The target is a PRC-barrel domain containing protein from Streptomyces.

Target sequence: MADDLWSYSPTCGHRSGMDLAGWSVMATDGFVGRVDEHSEEAGDAHLVLDAGAWIFGRLLIPASAVVRCEPEERTIRLGLSRGQVEDAPQHLTETDRADRQYREDVAAYFVAAARARRSAAS

Starting binder, a nanobody numbered sequentially along its chain: QVQLQESGGGLVQAGGSLRLSCAASGNIDSINNMGWYRQAPGKEREFVAAIFRTGYTLYADSVKGRFTISRDNAKNTVYLQMNSLKPEDTAVYYCASGSKKYWGQGTQVTVSS

A model of the two together, with the target as the first chain:
């Protein structure tokens, strides 16, 4: 279950080799920032979000949070609201991004967010 | 509308401690996360520490292990406990909401050698 967190959904439209750097990132209720970095490494697929002025640092977004990739618009759509993006654990440096506790905190947050989405949909 | 008010600043010798407070009033349900920034003369304002509504905390590398951020939800107050202070910590300290829409007026911290 947690390992699926770090994989793109087969239905989101992501294709191996896409260069997502600089793409716009949209929450369910608006623009939240741009892709700073990303990885499609197996078991570790993710985006790093630069949300600018309204967060303290950067966000590590597991690939499973992506509901759609839109290449013609250069846009990533998340299954999260802007408030949920603001609440997610953040990091300040690349060293902080690699920290084990930070990675566990990110995983716990997004598992809980995914569980809440399934309950609301039923 | 939210109002933020800092207190607890002052003059302290190197190696000493201070505790800053940031009391929030008004429509505080509109703020999720709170943070501290500081600005030294001639420098840009820099991030110090933040506490999230979930209890998650975030610290700049320059203050890790010396500063502790905490929150008292009953008093709508965020605290910054600053230990092992250095002259480099001298600055005006500001509290701010996570969105940076609301800022306090600042409290001066001066660390003498």
């Amino acid at each position: 279950m947690a390992d699926d967190l770090w994989s793109y959904s087969p239905t989101c439209g992501h294709r191996s080799g896409m260069d997502l750097a600089g793409w716009s990132v949209m929450a369910t209720d608006g623009f939240v920032g741009r892709v700073d970095e990303h990885s499609e490494e197996a078991g570790d697929a993710h985006l790093v979000l630069d949300a600018g002025a309204w967060i303290f640092g950067r966000l590590l977004i597991p690939a499973s949070a992506v509901v759609r990739c839109e290449p013609e618009e250069r846009t990533i759509r998340l299954g999260l609201s802007r408030g949920q993006v603001e609440d997610a654990p953040q990091h300040l440096t690349e060293t902080d991004r690699a920290d084990r506790q930070y990675r566990e905190d990110v995983a716990a947050y997004f598992v809980a967010a995914a569980r809440a989405r399934r309950s609301a949909a039923s | 509308q939210v109002q933020l008010q800092e207190s607890g600043g002052g003059l302290v010798q190197a190696g000493g401690s201070l505790r800053l407070s940031c009391a929030a009033s008004g429509n505080i349900d509109s703020i999720n996360n709170m943070g501290w920034y500081r600005q030294a003369p001639g420098k840009e304002r820099e991030f110090v520490a933040a506490i999230f509504r979930t209890g998650y905390t975030l610290y700049a590398d320059s203050v890790k292990g010396r500063f502790t951020i905490s929150r008292d939800n009953a008093k709508n107050t965020v605290y910054l406990q600053m230990n092992s202070l250095k002259p480099e910590d001298t600055a005006v300290y500001y509290c701010a909401s996570g969105s940076k829409k609301y800022w306090g007026q600042g409290t001066q911290v001066t660390v003498s050698s």

The structures and effects described here come from computation rather than measurement, so they are plausible but unverified.

## Mutant 1: position 50

In the binder's CDR2, A50 rests against the target's F56. Does A to G at position 50 raise, lower or preserve predicted binding?

It preserves it, and the starting design remains the template. G50 only grazes F56, but the binder's L58 now meets that ring, which may make up for the missing methyl group.

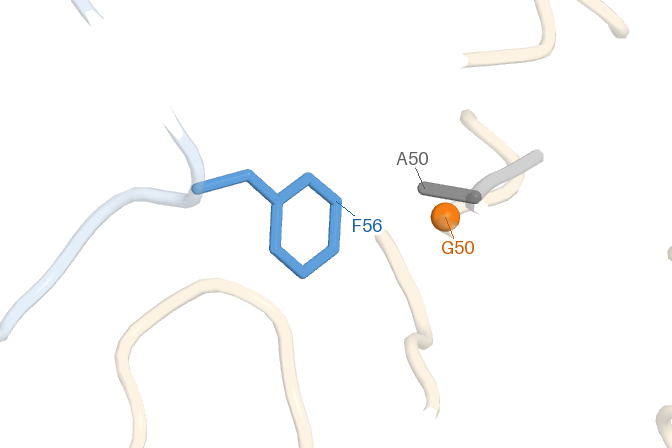
A to G at position 50 beside F56, with the old side chain in gray, the new one in orange and target residues in blue. These views use one predicted model apiece and draw its polar contacts as dashes; a bond that most other predictions lack is treated as absent in the text.

## Mutant 2: position 50

The template still has A50 against the target's F56. True or false: A to E at position 50 strengthens predicted binding?

False; predicted binding gets far weaker, and A50 stays. The mutant cannot be placed on the target with confidence. Glutamate probably brings too much bulk and a poorly solvated charge to a tight, nonpolar spot.

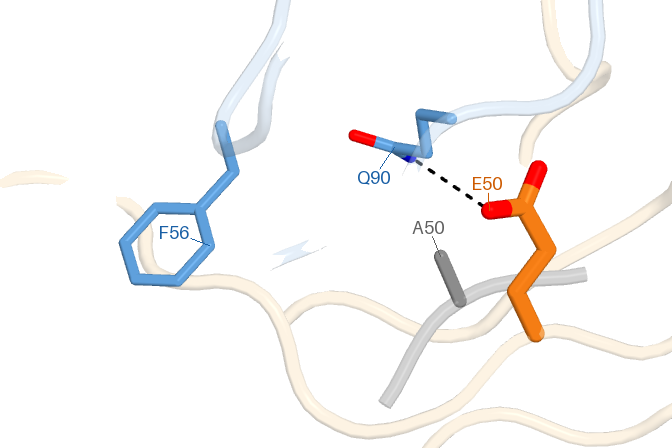
A to E at position 50, with the target's F56 and Q90.

## Mutant 3: position 50

Is A to P at position 50, at the same contact with the target's F56, a help, a hindrance or neither?

It is a large predicted hindrance, so the template is unchanged. Again no reliable binding arrangement emerges. Proline is nonpolar, but it restricts the backbone and lacks an amide hydrogen, so it may distort the strand facing F56.

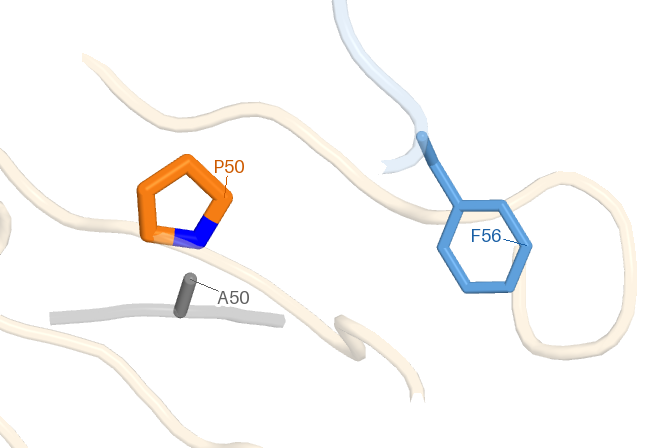
A to P at position 50, with the target's F56.

## Mutant 4: position 30

S30, in CDR1, has no consistent contact with the target. Does S to G at position 30 reduce the binder's predicted affinity?

No, predicted affinity increases, and this mutant becomes the template. G30 has no lasting contact either, so the interface does not explain the gain. Glycine might let the loop take a more suitable shape.

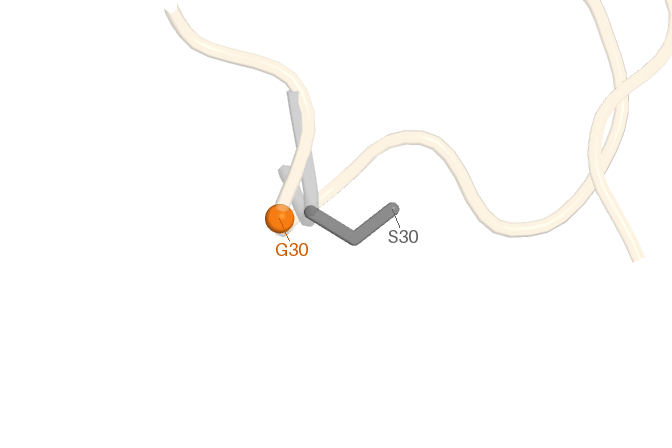
S to G at position 30, with no target residue close enough to draw.

## Mutant 5: position 57

T57, in CDR2, also lacks a stable target contact. Would swapping the template for a mutant with T to L at position 57 improve predicted binding?

Yes, an improvement is predicted, and L57 joins G30 in the template. Leucine forms no persistent contact, leaving the cause unclear. An indirect effect on its binder neighbours Y56 and L58, which do touch the target, is possible.

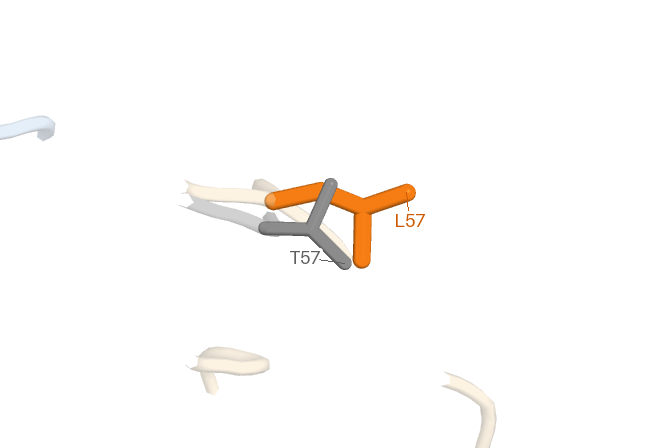
T to L at position 57, with no target residue near enough to show.

## Mutant 6: position 99

In CDR3, the backbone of S99 hydrogen-bonds to the target's E86. Can we make S to N at position 99 without expecting to lose binding?

Yes, predicted binding holds about steady, and the template keeps S99. N99 lies against the target's W54, while the bond to E86 drops out. The two interactions may be of similar worth.

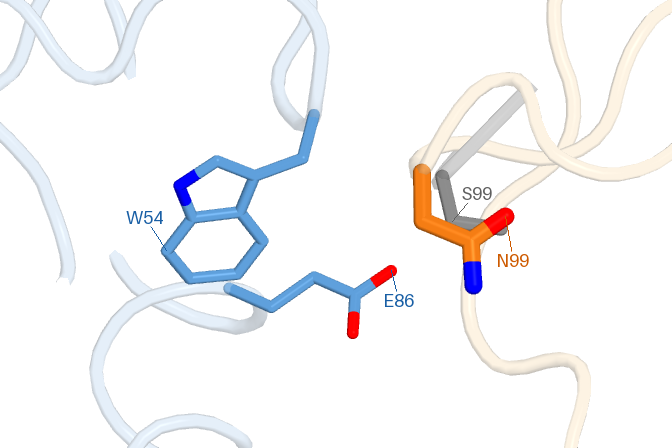
S to N at position 99, with the target's W54 and E86.

## Mutant 7: position 100

K100, in CDR3, leans on the target's A53 and hydrogen-bonds to the backbone of both A53 and I55. Does K to Q at position 100 raise, lower or preserve predicted binding?

It lowers it sharply, so K100 stays. Q100 retains only the hydrogen bond to A53. Lysine's long chain and charged tip can serve several backbone carbonyls at once, which the shorter, neutral glutamine probably cannot match here.

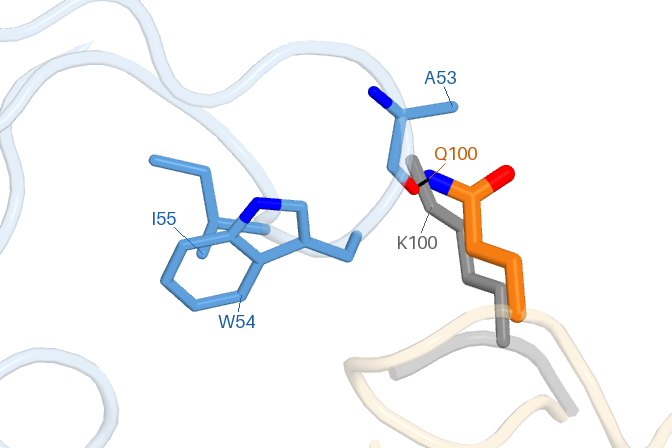
K to Q at position 100, with the target's A53, W54 and I55.

## Mutant 8: position 59

Y59, in CDR2, just brushes the target's L92. True or false: Y to S at position 59 strengthens predicted binding?

False; predicted binding weakens, and Y59 is kept. S59 brushes L92 too, and the binder's S99 gains contact with the target's W54, so the contacts do not account for the loss. Perhaps a larger side chain helps support the binder's own structure.

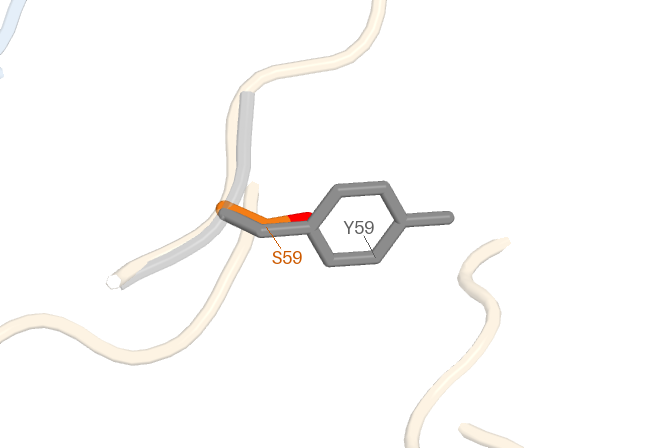
Y to S at position 59, with no target residue close enough to draw.

## Mutant 9: position 53

R53, in CDR2, forms a salt bridge with the target's D87. Is R to K at position 53 a help, a hindrance or neither?

It is a predicted hindrance, and the template retains R53. K53 keeps the positive charge but hardly reaches D87, and the bridge is gone. Arginine's extra length and broad guanidinium group seem to suit this carboxylate better.

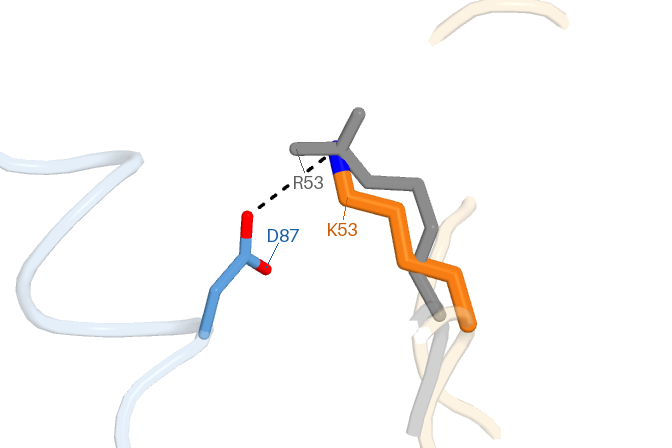
R to K at position 53, with the target's D87.

## Mutant 10: position 32

N32, in CDR1, hydrogen-bonds to the target's D87. Does N to R at position 32 reduce predicted affinity?

No, predicted affinity rises, and the template now carries G30, R32 and L57. R32 forms a salt bridge with D87, lies along the target's G83 and E86, and hydrogen-bonds to the G83 backbone. A long, positive side chain likely fits this acidic, helical patch better than a short amide does.

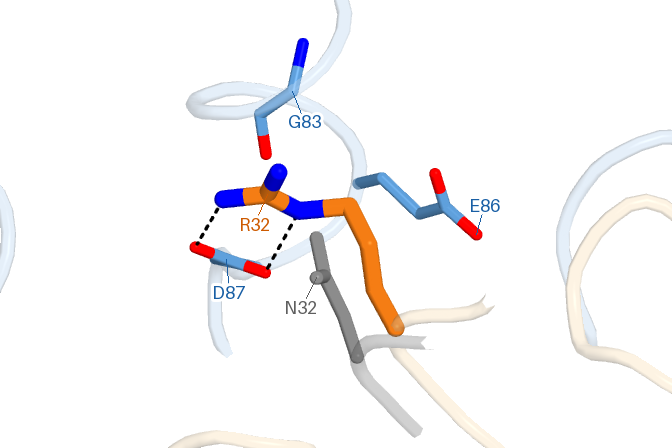
N to R at position 32, with the target's G83, E86 and D87.

## Mutant 11: position 59

The binder's Y59 has only a glancing contact with the target's L92. Would adopting Y to I at position 59 improve on the template?

No, it is predicted to be a lateral change, so Y59 remains. I59 touches L92 just as lightly. Since isoleucine is tolerated and serine fares worse, the position may need some nonpolar bulk, though not necessarily a ring.

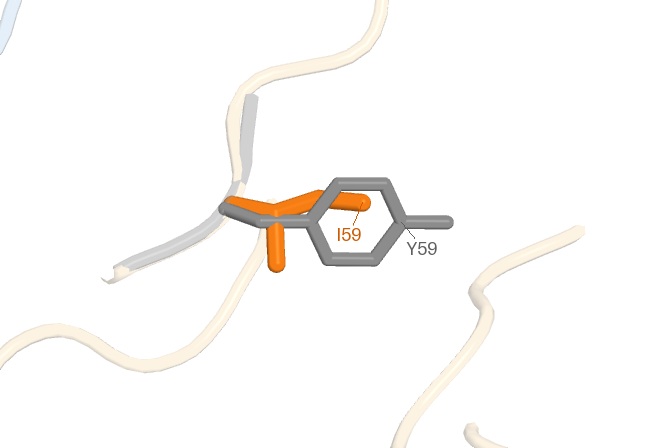
Y to I at position 59, with no target residue near enough to show.

## Mutant 12: position 34

M34, in CDR1, makes only faint contact with the target's F56. Can we make M to F at position 34 without expecting to lose binding?

Yes, predicted binding is essentially unchanged, and the template keeps M34. F34 engages F56 no more than methionine does. This side chain usually points into a nanobody's core, which may be why the added ring brings nothing to the interface.

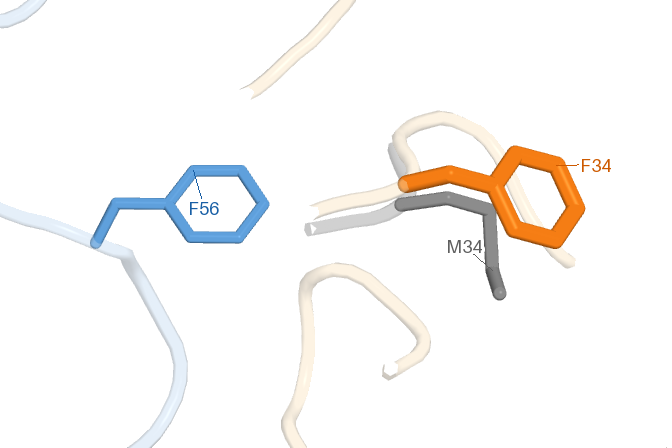
M to F at position 34, with the target's F56.

## Mutant 13: position 58

L58, in CDR2, sits against the target's Q90 and L92. Does L to V at position 58 raise, lower or preserve predicted binding?

It lowers it, and L58 stays. V58 still meets L92 but loses Q90. Valine is one carbon shorter and probably cannot span both residues.

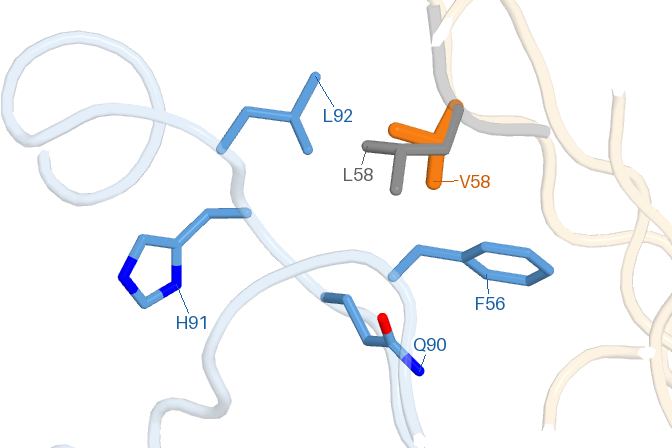
L to V at position 58, with the target's F56, Q90, H91 and L92.

## Mutant 14: position 98

G98, in CDR3, lies close to the target's A53, W54, I55, F56 and E86, touching each only lightly. True or false: G to L at position 98 strengthens predicted binding?

False; predicted binding falls steeply, and G98 is retained. The model finds no dependable placement for this mutant. The light contacts around glycine probably mark a close approach that leaves no room for leucine.

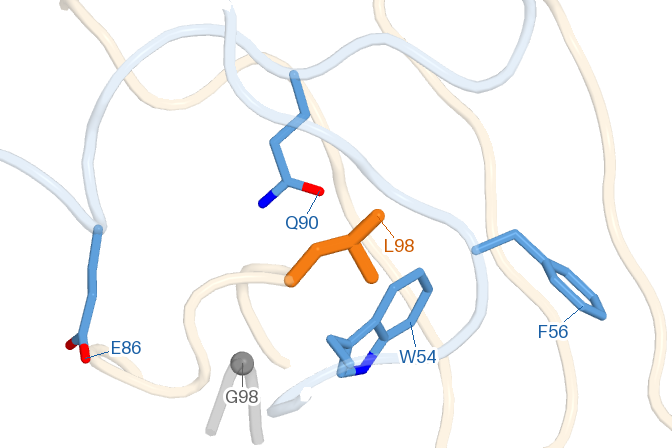
G to L at position 98, with the target's W54, F56, E86 and Q90.

## Mutant 15: position 56

The binder's Y56, in CDR2, covers the target's P89 and Q90 and hydrogen-bonds to the Q90 backbone. Is Y to H at position 56 a help, a hindrance or neither?

It is a major predicted hindrance, so Y56 stays. H56 keeps the hydrogen bond and the P89 contact but no longer nestles against Q90. Its smaller, more polar ring may cover this loop less well, though that change only partly explains so large a drop.

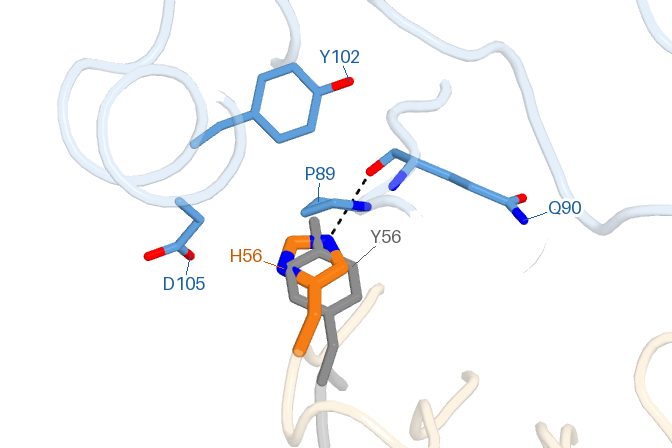
Y to H at position 56, with the target's P89, Q90, Y102 and D105.

## Mutant 16: position 58

The template's L58 spans the target's Q90 and L92. Does L to M at position 58 reduce predicted affinity?

No, predicted affinity is about the same, and the template keeps L58. M58 holds both contacts and also reaches the target's F56 and H91. Taken with valine, this suggests that reaching Q90 and L92 is what counts. Methionine's greater flexibility may offset its extra contacts.

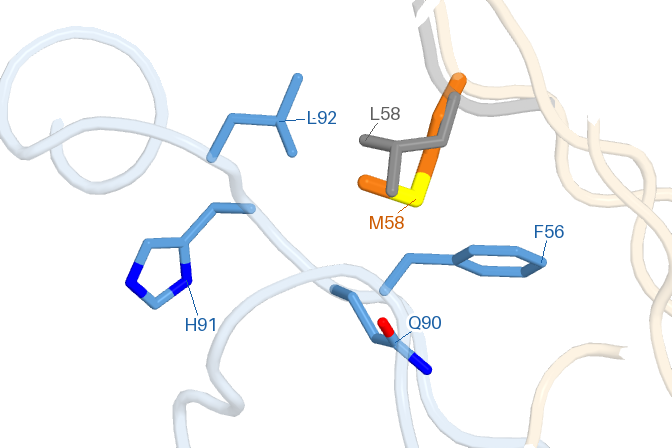
L to M at position 58, with the target's F56, Q90, H91 and L92.

## What the target wants

The best design combines S to G at position 30, N to R at position 32 and T to L at position 57. It is predicted to bind far better than the starting nanobody, with a confidently modelled interface.

Final sequence: QVQLQESGGGLVQAGGSLRLSCAASGNIDGIRNMGWYRQAPGKEREFVAAIFRTGYLLYADSVKGRFTISRDNAKNTVYLQMNSLKPEDTAVYYCASGSKKYWGQGTQVTVSS

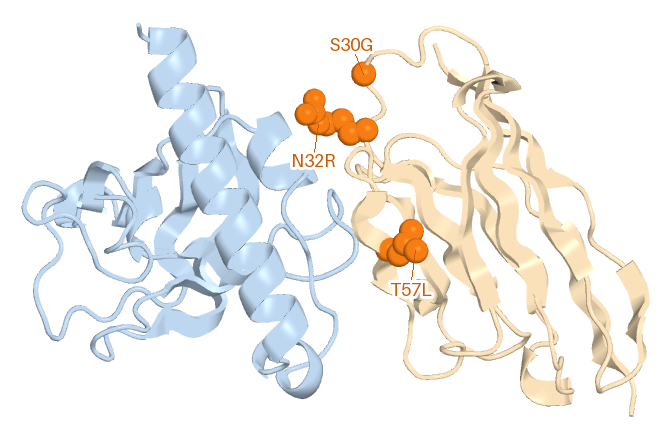
The whole final complex, with the target in pale blue, the binder in pale orange and the side chains that differ from the start as orange spheres.

The predictions favor a snug, largely nonpolar pocket for the target's F56, formed by the binder's N33, Y37, F47, A50 and F52. Of these, only position 50 is varied, and it does best with alanine or glycine.

At the target's acidic patch around E86 and D87, they favor arginine at binder positions 32 and 53. Along the target's loop from P89 to L92, they favor tyrosine at 56 and a nonpolar side chain with the reach of leucine or methionine at 58. The target's backbone at A53 and I55 is best met by lysine at 100, with glycine at 98 apparently allowing a close approach. G30 and L57 are also favored, for reasons the contacts do not reveal.

The changes predicted to be most costly are glutamate or proline at 50, histidine at 56, leucine at 98 and glutamine at 100. Lysine at 53, valine at 58 and serine at 59 are also best avoided. Even a conservative mutation can weaken predicted binding when the new side chain falls short of its partner.